# Antibody mutations against an ECF sigma factor

The surface this antibody Fv covers combines a short helix rich in aromatic side chains, the proline-containing loop that follows it, and a neighbouring strand. It belongs to an RNA polymerase sigma-70 factor (ECF subfamily) from Actinomycetes, and the sequence may represent just one domain.

Target: MTARARVGGGEALVGLLTDDARVSMPPMPLEYLGRDAVAGFYAALMSADREYHLVPTRANGQPAFGTYLRSSRDGIRRGTGLVVLTLAGDRISAVTRFDNSVLPWFGLPRSLPRA

Starting antibody: VH: QVQLVQSGAEVKKPGSSVKVSCKASGYTFTYVTIHWVRQAPGQGLEWIGYIAPRYGVTEYNQKFKDKATITADESTNTAYMELSSLRSEDTAVYYCARVHGFNVYWGQGTLVTVSS VL: DIQMTQSPSTLSASVGDRVTITCSASSSVSSVHWYQQKPGKAPKLLIYTVSNLQSGVPARFSGSGSGTEFTLTISSLQPDDFATYYCHQDSSEPLTFGQGTKVEVK

Computed backbone of the complex, before any changes:
Amino acid sequence: MTARARVGGGEALVGLLTDDARVSMPPMPLEYLGRDAVAGFYAALMSADREYHLVPTRANGQPAFGTYLRSSRDGIRRGTGLVVLTLAGDRISAVTRFDNSVLPWFGLPRSLPRA
Amino acid sequence: QVQLVQSGAEVKKPGSSVKVSCKASGYTFTYVTIHWVRQAPGQGLEWIGYIAPRYGVTEYNQKFKDKATITADESTNTAYMELSSLRSEDTAVYYCARVHGFNVYWGQGTLVTVSS
Amino acid sequence: DIQMTQSPSTLSASVGDRVTITCSASSSVSSVHWYQQKPGKAPKLLIYTVSNLQSGVPARFSGSGSGTEFTLTISSLQPDDFATYYCHQDSSEPLTFGQGTKVEVK
Repeated sequence: MTARARVGGGEALVGLLTDDARVSMPPMPLEYLGRDAVAGFYAALMSADREYHLVPTRANGQPAFGTYLRSSRDGIRRGTGLVVLTLAGDRISAVTRFDNSVLPWFGLPRSLPRA
Repeated sequence: QVQLVQSGAEVKKPGSSVKVSCKASGYTFTYVTIHWVRQAPGQGLEWIGYIAPRYGVTEYNQKFKDKATITADESTNTAYMELSSLRSEDTAVYYCARVHGFNVYWGQGTLVTVSS
Repeated sequence: DIQMTQSPSTLSASVGDRVTITCSASSSVSSVHWYQQKPGKAPKLLIYTVSNLQSGVPARFSGSGSGTEFTLTISSLQPDDFATYYCHQDSSEPLTFGQGTKVEVK
């Protein structure tokens, strides 16, 4: 089961963040702290005019999903990474993004066939 | 507790095929990948490929794409690998490995011996 | 294909020794994992993503490295540690293992 996310969906995501939410991208040392910083990171990412395909999984009980981009050359959707959500009640306190090599560790293929 | 049980050892003639099974208990195949790895006698580990059973997607080491066919049946929590056109150099222990969340659970291995 | 080359291929050591095994990738990889294998048994994951110890792995095991050079260290070798060790990369398909390092009794 796959879902699509369009650029602009970030406003709904921001409403789900705690005030002290953070984004990290291990092993990179960079971390965005606070709702505004997280929103800024997300807005910059989405400004690339990319159509992401989101595929759900589980990461040791946490909600998670693979992100995929469709190649215009062959239509194959290639994995770009894994996103893991950390919850505080019904809101998101952290977003952690891993590179595409992590996808098979969480049950996801590194590519999906044409839609 | 996750356990993977593989089918028993096989002795095969060159040119034949074999199908090795790998049955998981304790978890479903929904959010896992199942990898196949072989080890010839006295040799190291060689990755054959994996399947993501939820999506029916397989990825193969190019070396094995005309040798191995990997499948899975979610209803029985069983993965399969069929090896075709067996040759003596295919003699090895074949392992399945269930991967999820940086945890790897290995089957006990299946020795496939190819001899005339 | 990314080739993983381990050094040494065989290492003779005594209980209590500090053991270091190196793994060199033919091109840069984002991560390396380390497996232990004893005769007649399936491999066991020791360390994932360079330096993270798998649950149940003793603290005497550690990993480090980046780019093309990675190490596995056993700070004080124990009798249970005589085994063959493999490094493994999953940055690029095909997934590949090093040729193995056998740690044996001196």

All structures and binding changes here come from computation, not experiment. Antibody residues are marked heavy or light and numbered sequentially along each chain; all other residues belong to the target. The starting antibody is the first running best.

## Variant 1

What follows from heavy p.Gly101Asn with light p.Val50Ala/p.Leu95Asp?

The combination is predicted to strengthen binding and becomes the running best. Heavy Asn101 keeps glycine's backbone hydrogen bond to target Trp105 and adds packing against Phe106. Light Asp95 forms a salt bridge with Arg110, which leucine cannot do, while light position 50 remains out of steady contact. Both new interactions plausibly help, though neither is tested alone.

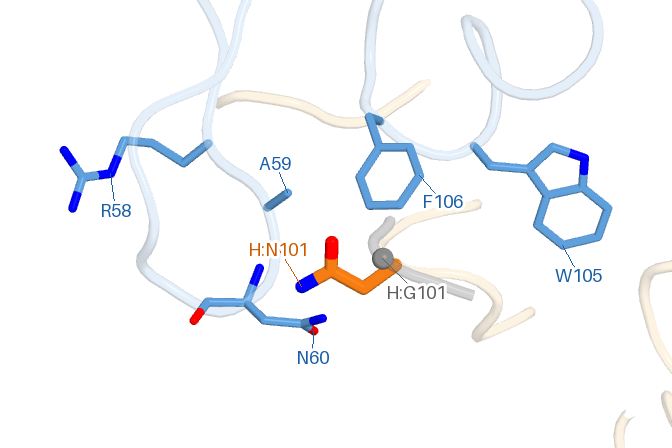
Heavy p.Gly101Asn near target Asn60, Trp105 and Phe106, with the old side chain gray, the new one orange and target residues blue. These views use one predicted model apiece and draw its polar contacts as dashes; the text goes by what most predictions agree on, which may be fewer bonds.

## Variant 2

How does heavy p.Tyr31Ala fare alongside light p.Asp90Asn?

Predicted binding is about the same, so the running best stands. Heavy Ala31 only grazes the target where tyrosine lay against Thr57 and Arg58. Light position 90 trades its hydrogen bond to Trp105 for one to the Ser101 backbone. The lost contacts seem dispensable or compensated.

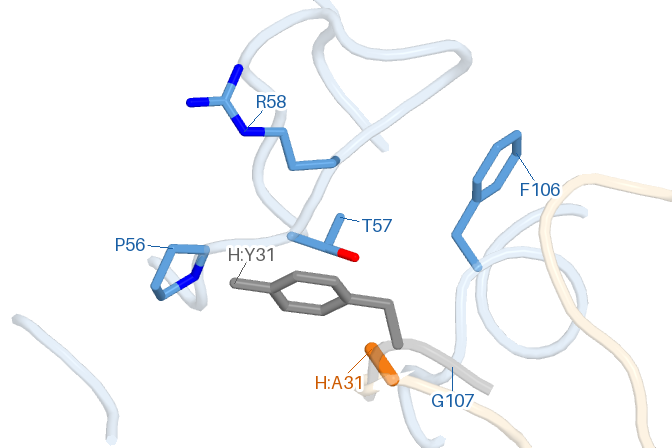
Heavy p.Tyr31Ala beside target Thr57 and Arg58.

## Variant 3

What does heavy p.Tyr50Phe/p.Tyr55Lys/p.Glu59Tyr do?

It is expected to reduce affinity sharply and is dropped. No reliable pose emerges, leaving only the old contacts to reason from. Heavy Tyr50 and Glu59 hydrogen-bond to the target loop around Arg110, and heavy Tyr55 covers Val55, Leu108 and Pro109. Removing those polar groups while placing a charge on a hydrophobic patch may be too much at once.

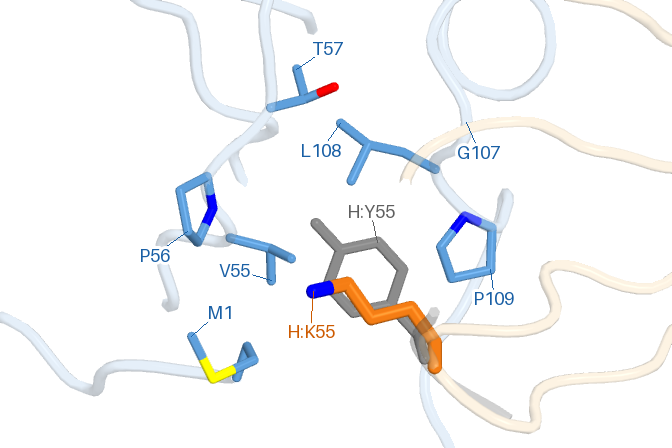
Heavy p.Tyr55Lys, laid onto the earlier design's pose, near target Val55, Leu108 and Pro109.

## Variant 4

What is the effect of heavy p.Thr33Met/p.Phe102Val?

The modelled interface deteriorates greatly, and the variant is set aside. Heavy Met33 reaches target Leu108 but loses threonine's hydrogen bond to the Pro104 backbone. Heavy Val102 still touches Trp105 and Phe106, but no longer target Val102. Either the missing hydroxyl or the missing aromatic ring could be responsible.

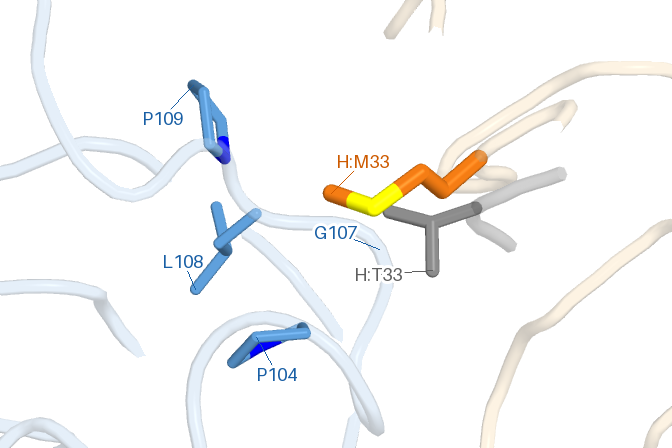
Heavy p.Thr33Met beside target Pro104, Gly107 and Leu108.

## Variant 5

What happens with heavy p.Tyr55Leu/p.Val99Ile/p.Asn101Leu?

Expected affinity hardly moves, and the running best stays. Heavy Leu55 keeps packing against target Val55 and Pro109 but gives up the hydrogen bond to Pro56, whose backbone heavy Arg54 now engages. Heavy Ile99 still meets Trp105, and heavy Leu101 retains the backbone bond to it. These aliphatic replacements apparently preserve enough of the fit.

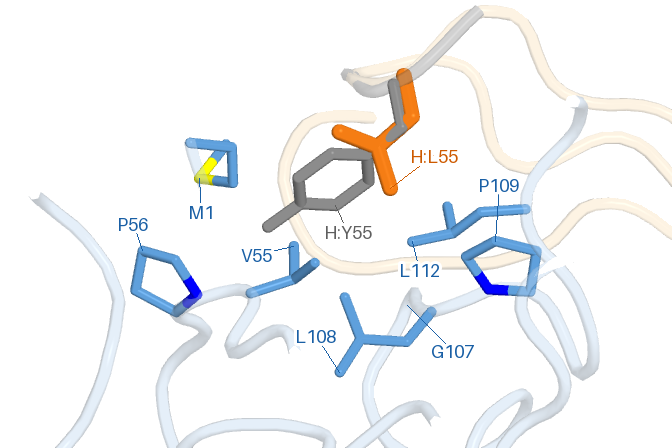
Heavy p.Tyr55Leu near target Val55, Pro56 and Pro109.

## Variant 6

How does light p.Glu93Asp/p.Asp95Trp compare?

The modelled interface is about as good, and neither mutation is kept. Light Trp95 exchanges the salt bridge to target Arg110 for packing on Pro104 and Trp105, while light Asp93 maintains its own position's bridge. New nonpolar contact may offset the lost charge pair.

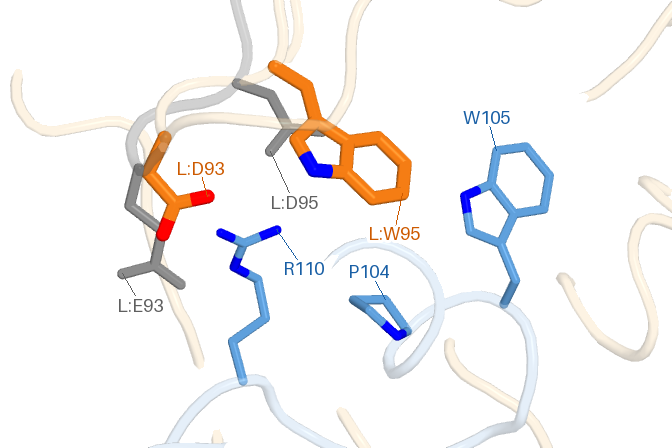
Light p.Glu93Asp/p.Asp95Trp with target Pro104, Trp105 and Arg110.

## Variant 7

What comes of heavy p.Tyr50Val/p.Arg54Tyr?

Binding is predicted to stay much the same, leaving the running best in place. Heavy Val50 has no steady contact, whereas tyrosine packed on target Pro104, Pro109 and Arg110 and bonded to the Arg110 backbone. Heavy Tyr54 settles against Met1, and heavy Glu59 gains a salt bridge to Arg110, perhaps making up the difference.

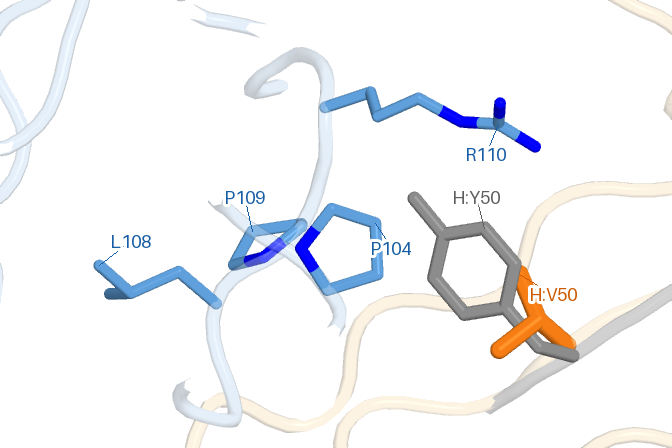
Heavy p.Tyr50Val near target Pro104, Pro109 and Arg110.

## Variant 8

Where does heavy p.Val32Gln/p.Tyr50Trp/p.Phe102Leu lead?

It is predicted to weaken binding greatly and is discarded. The complex cannot be modelled with confidence. Heavy Val32 has little target contact to lose, but tryptophan at heavy 50 might crowd the target's prolines, and leucine at heavy 102 removes a ring from Trp105 and Phe106. The cause remains uncertain.

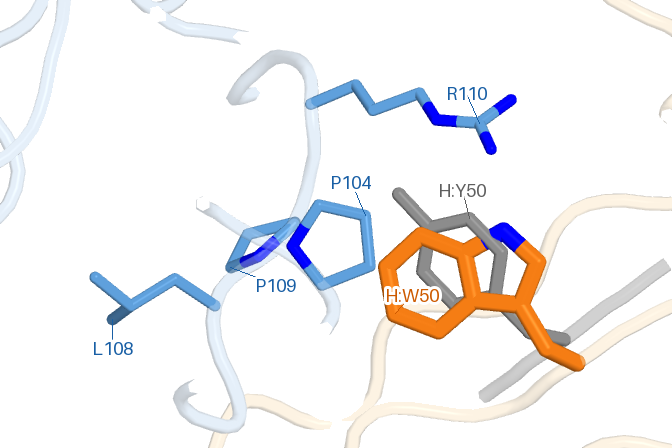
Heavy p.Tyr50Trp with target Pro104, Pro109 and Arg110.

## Variant 9

What does heavy p.Ala52Thr/p.His100Arg bring?

This pair is expected to enhance affinity and becomes the running best. Heavy Thr52 extends alanine's contact with target Pro109 to Gly107 and Leu108. Heavy Arg100 hydrogen-bonds to the Arg58 backbone, whereas histidine only brushed Trp105. A fuller fit against the loop and a longer reach to the strand may both contribute.

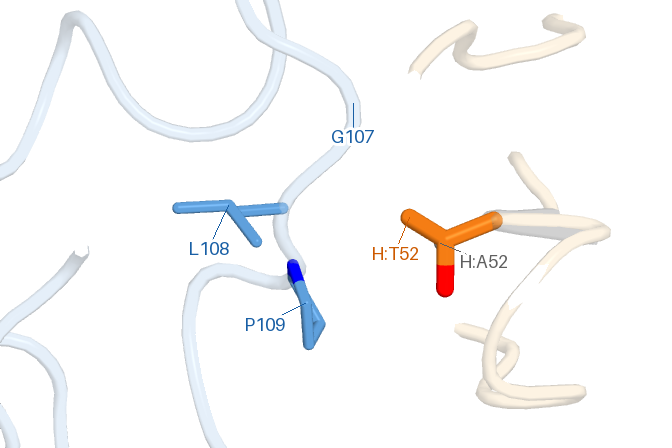
Heavy p.Ala52Thr against target Gly107, Leu108 and Pro109.

## Variant 10

What results from heavy p.Asn103His with light p.Asp95Glu?

Predicted affinity is essentially unchanged, so the running best remains. Heavy position 103 scarcely reaches target Trp105 with either side chain. Light Glu95 keeps the salt bridge to Arg110 and adds packing, suggesting that this flexible arginine accommodates either length of acid.

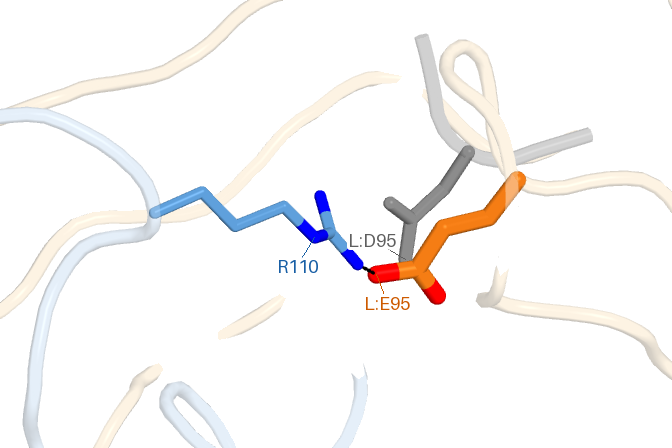
Light p.Asp95Glu beside target Arg110.

## Variant 11

How does the interface respond to heavy p.Thr33Ser/p.Tyr50Glu?

The modelled interface deteriorates severely, and the pair is rejected. Heavy Ser33 retains threonine's contacts with target Pro104. Heavy Glu50 gains a salt bridge to Arg110 but loses Pro109 and the backbone hydrogen bond, while heavy Glu59 loses its bridge. Burying an acid beside Pro104 may be costly, although serine's share is unknown.

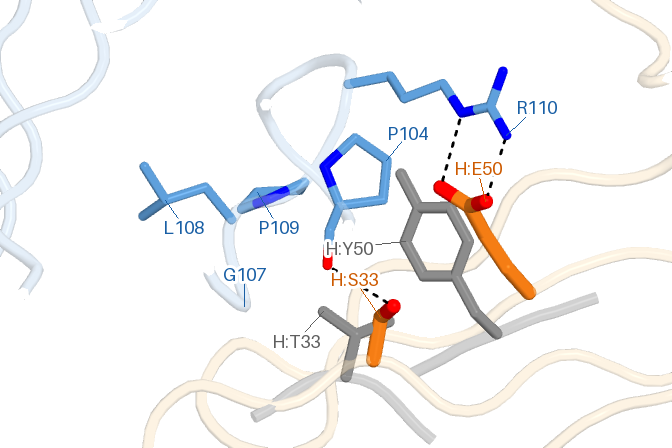
Heavy p.Thr33Ser/p.Tyr50Glu near target Pro104, Pro109 and Arg110.

## Variant 12

What about heavy p.Arg100Met with light p.Asp95Lys?

A large reduction in affinity is expected, and the running best holds. There is no dependable pose. Methionine cannot make heavy Arg100's side-chain hydrogen bonding, and light Lys95 puts a positive charge where an acid paired with target Arg110. Since uncharged tryptophan is tolerated there in variant 6, repulsion is a plausible explanation.

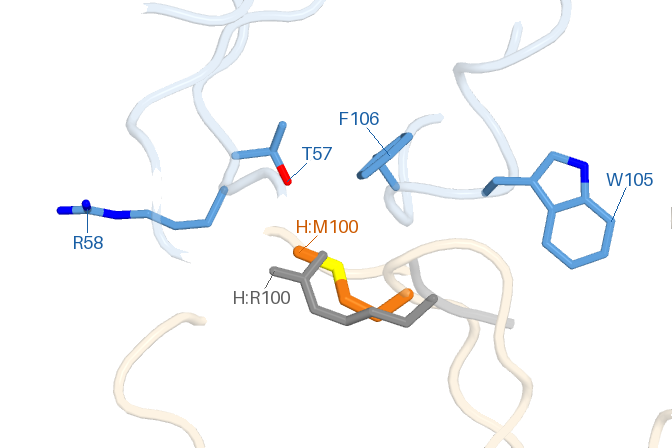
Heavy p.Arg100Met near target Thr57, Arg58 and Trp105.

## Variant 13

What follows from heavy p.Thr30Glu/p.Ile34Asp?

These mutations are predicted to strengthen binding, giving a new running best. Neither position touches the target steadily before or after, and light Ser30 loses a hydrogen bond to Ser101, so the contacts do not explain the gain. Longer-range attraction to target Arg58 or a shift in CDR-H1 is conceivable.

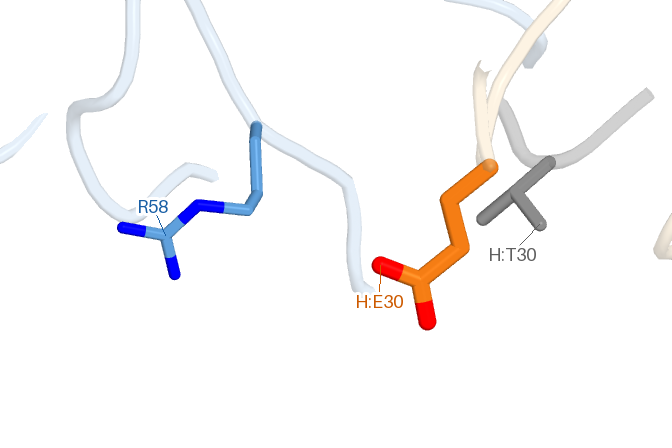
Heavy p.Thr30Glu with target Arg58.

## Variant 14

How does heavy p.Tyr50His/p.Asn101Lys fare?

It is predicted to weaken binding and is not retained. Heavy His50 keeps target Pro104 but loses Pro109 and the Arg110 backbone bond. Heavy Lys101 still bonds to Trp105 and Asn60, but no longer packs on the latter. Valine at heavy 50 loses more contact without a net penalty, so histidine's polarity or lysine's charge near Arg58 may matter more.

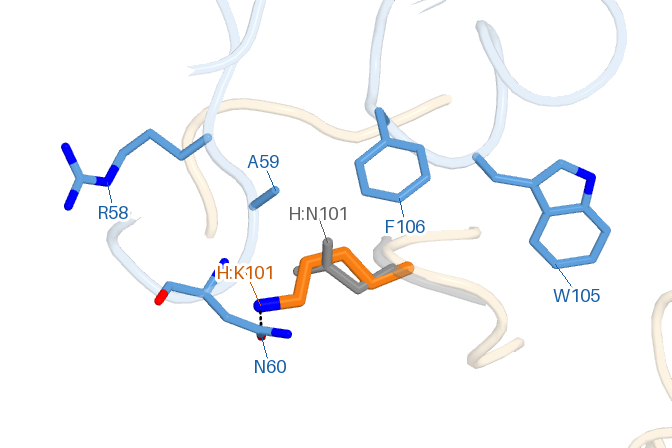
Heavy p.Asn101Lys near target Arg58, Asn60, Trp105 and Phe106.

## Variant 15

What is the result of heavy p.Tyr50Met/p.Val57Ile?

The modelled interface holds roughly level, and the running best is unchanged. Heavy Met50 packs on target Pro104 and Arg110, and heavy Glu59 picks up a bond to the Arg110 backbone as tyrosine's disappears. Heavy Ile57 covers Pro109 and Pro113 as valine does. Nonpolar side chains appear adequate at both sites.

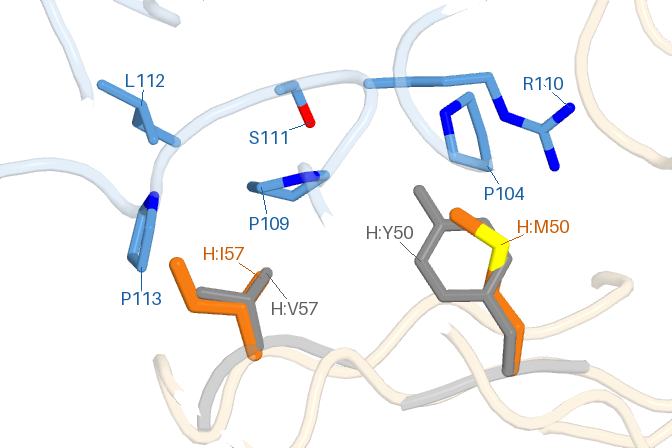
Heavy p.Tyr50Met/p.Val57Ile with target Pro104, Pro109, Arg110 and Pro113.

## Variant 16

What happens under heavy p.Tyr31Phe/p.Asn101Ile/p.Phe102Ile?

Affinity is expected to fall, so the mutations are left behind. Heavy Phe31 loses target Pro56, and heavy Ile101 loses Asn60. Heavy Ile102 only skims Trp105, where phenylalanine packed against target Val102, Trp105 and Phe106. That ring is the likeliest cause, since variants 2 and 5 tolerate changes at the other positions.

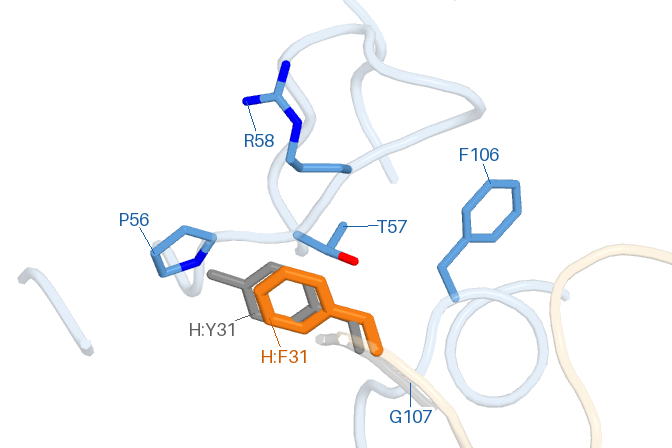
Heavy p.Tyr31Phe beside target Pro56, Thr57 and Arg58.

## Variant 17

What does heavy p.Val99Lys/p.Asn101Glu do?

Little change in binding is predicted, and the running best stays. Heavy Lys99 packs on target Trp105 as valine does, presumably through its hydrocarbon stem. Heavy Glu101 preserves the hydrogen bonds to the Asn60 and Trp105 backbones and the packing on Phe106, which may explain the tolerance.

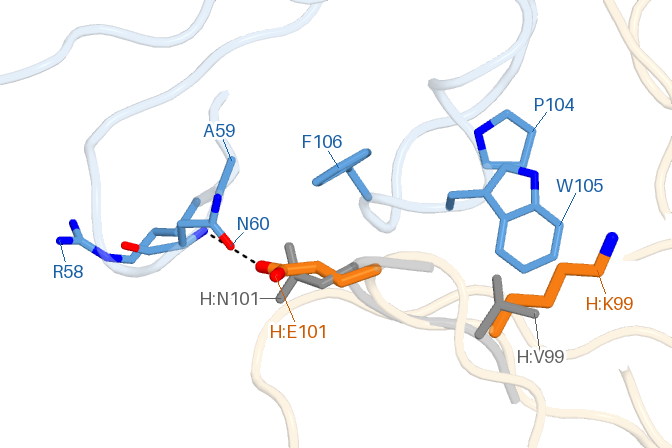
Heavy p.Val99Lys/p.Asn101Glu near target Asn60, Trp105 and Phe106.

## What the target wants

The best design overall is variant 13, which carries heavy p.Thr30Glu/p.Ile34Asp/p.Ala52Thr/p.His100Arg/p.Gly101Asn and light p.Val50Ala/p.Leu95Asp. It is predicted to bind far more strongly than the starting antibody, and its interface is modelled with confidence.

Final antibody: VH: QVQLVQSGAEVKKPGSSVKVSCKASGYTFEYVTDHWVRQAPGQGLEWIGYITPRYGVTEYNQKFKDKATITADESTNTAYMELSSLRSEDTAVYYCARVRNFNVYWGQGTLVTVSS VL: DIQMTQSPSTLSASVGDRVTITCSASSSVSSVHWYQQKPGKAPKLLIYTASNLQSGVPARFSGSGSGTEFTLTISSLQPDDFATYYCHQDSSEPDTFGQGTKVEVK

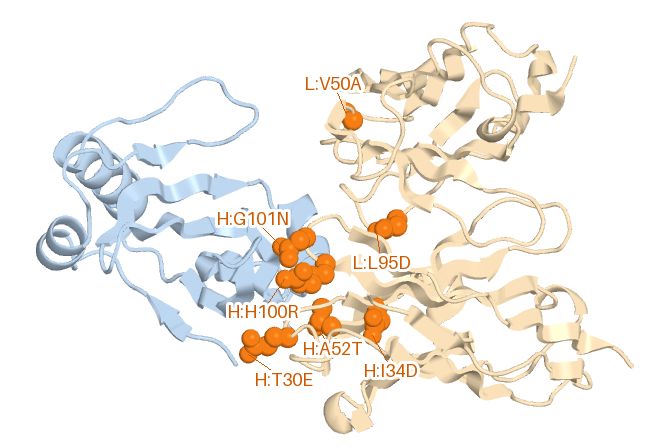
The whole final complex, with the target pale blue, the antibody pale orange and side chains that differ from the start shown as orange spheres.

The predictions favor enclosing target Trp105, using heavy Val99, Phe102 and Val104 with light His33 and Leu45. Every variant replacing heavy Phe102 fares worse, though none changes it alone. Heavy 101 supplies a backbone hydrogen bond to Trp105 and packing on Phe106, with asparagine, leucine and glutamate all accommodated.

Along target Pro104 to Pro113, they favor threonine at heavy 33 and 52, hydrophobic side chains at heavy 55 and 57, and tyrosine, methionine or valine at heavy 50. Target Arg110 suits acidic partners such as heavy Glu59 and light Asp95. Heavy Arg100, Glu30 and Asp34 accompany predicted gains, but none makes a steady contact in the final model.

The changes to avoid, all judged from combinations, are aliphatic replacements at heavy 102, methionine or serine at heavy 33, glutamate, histidine or tryptophan at heavy 50, and lysine at heavy 55, heavy 101 or light 95.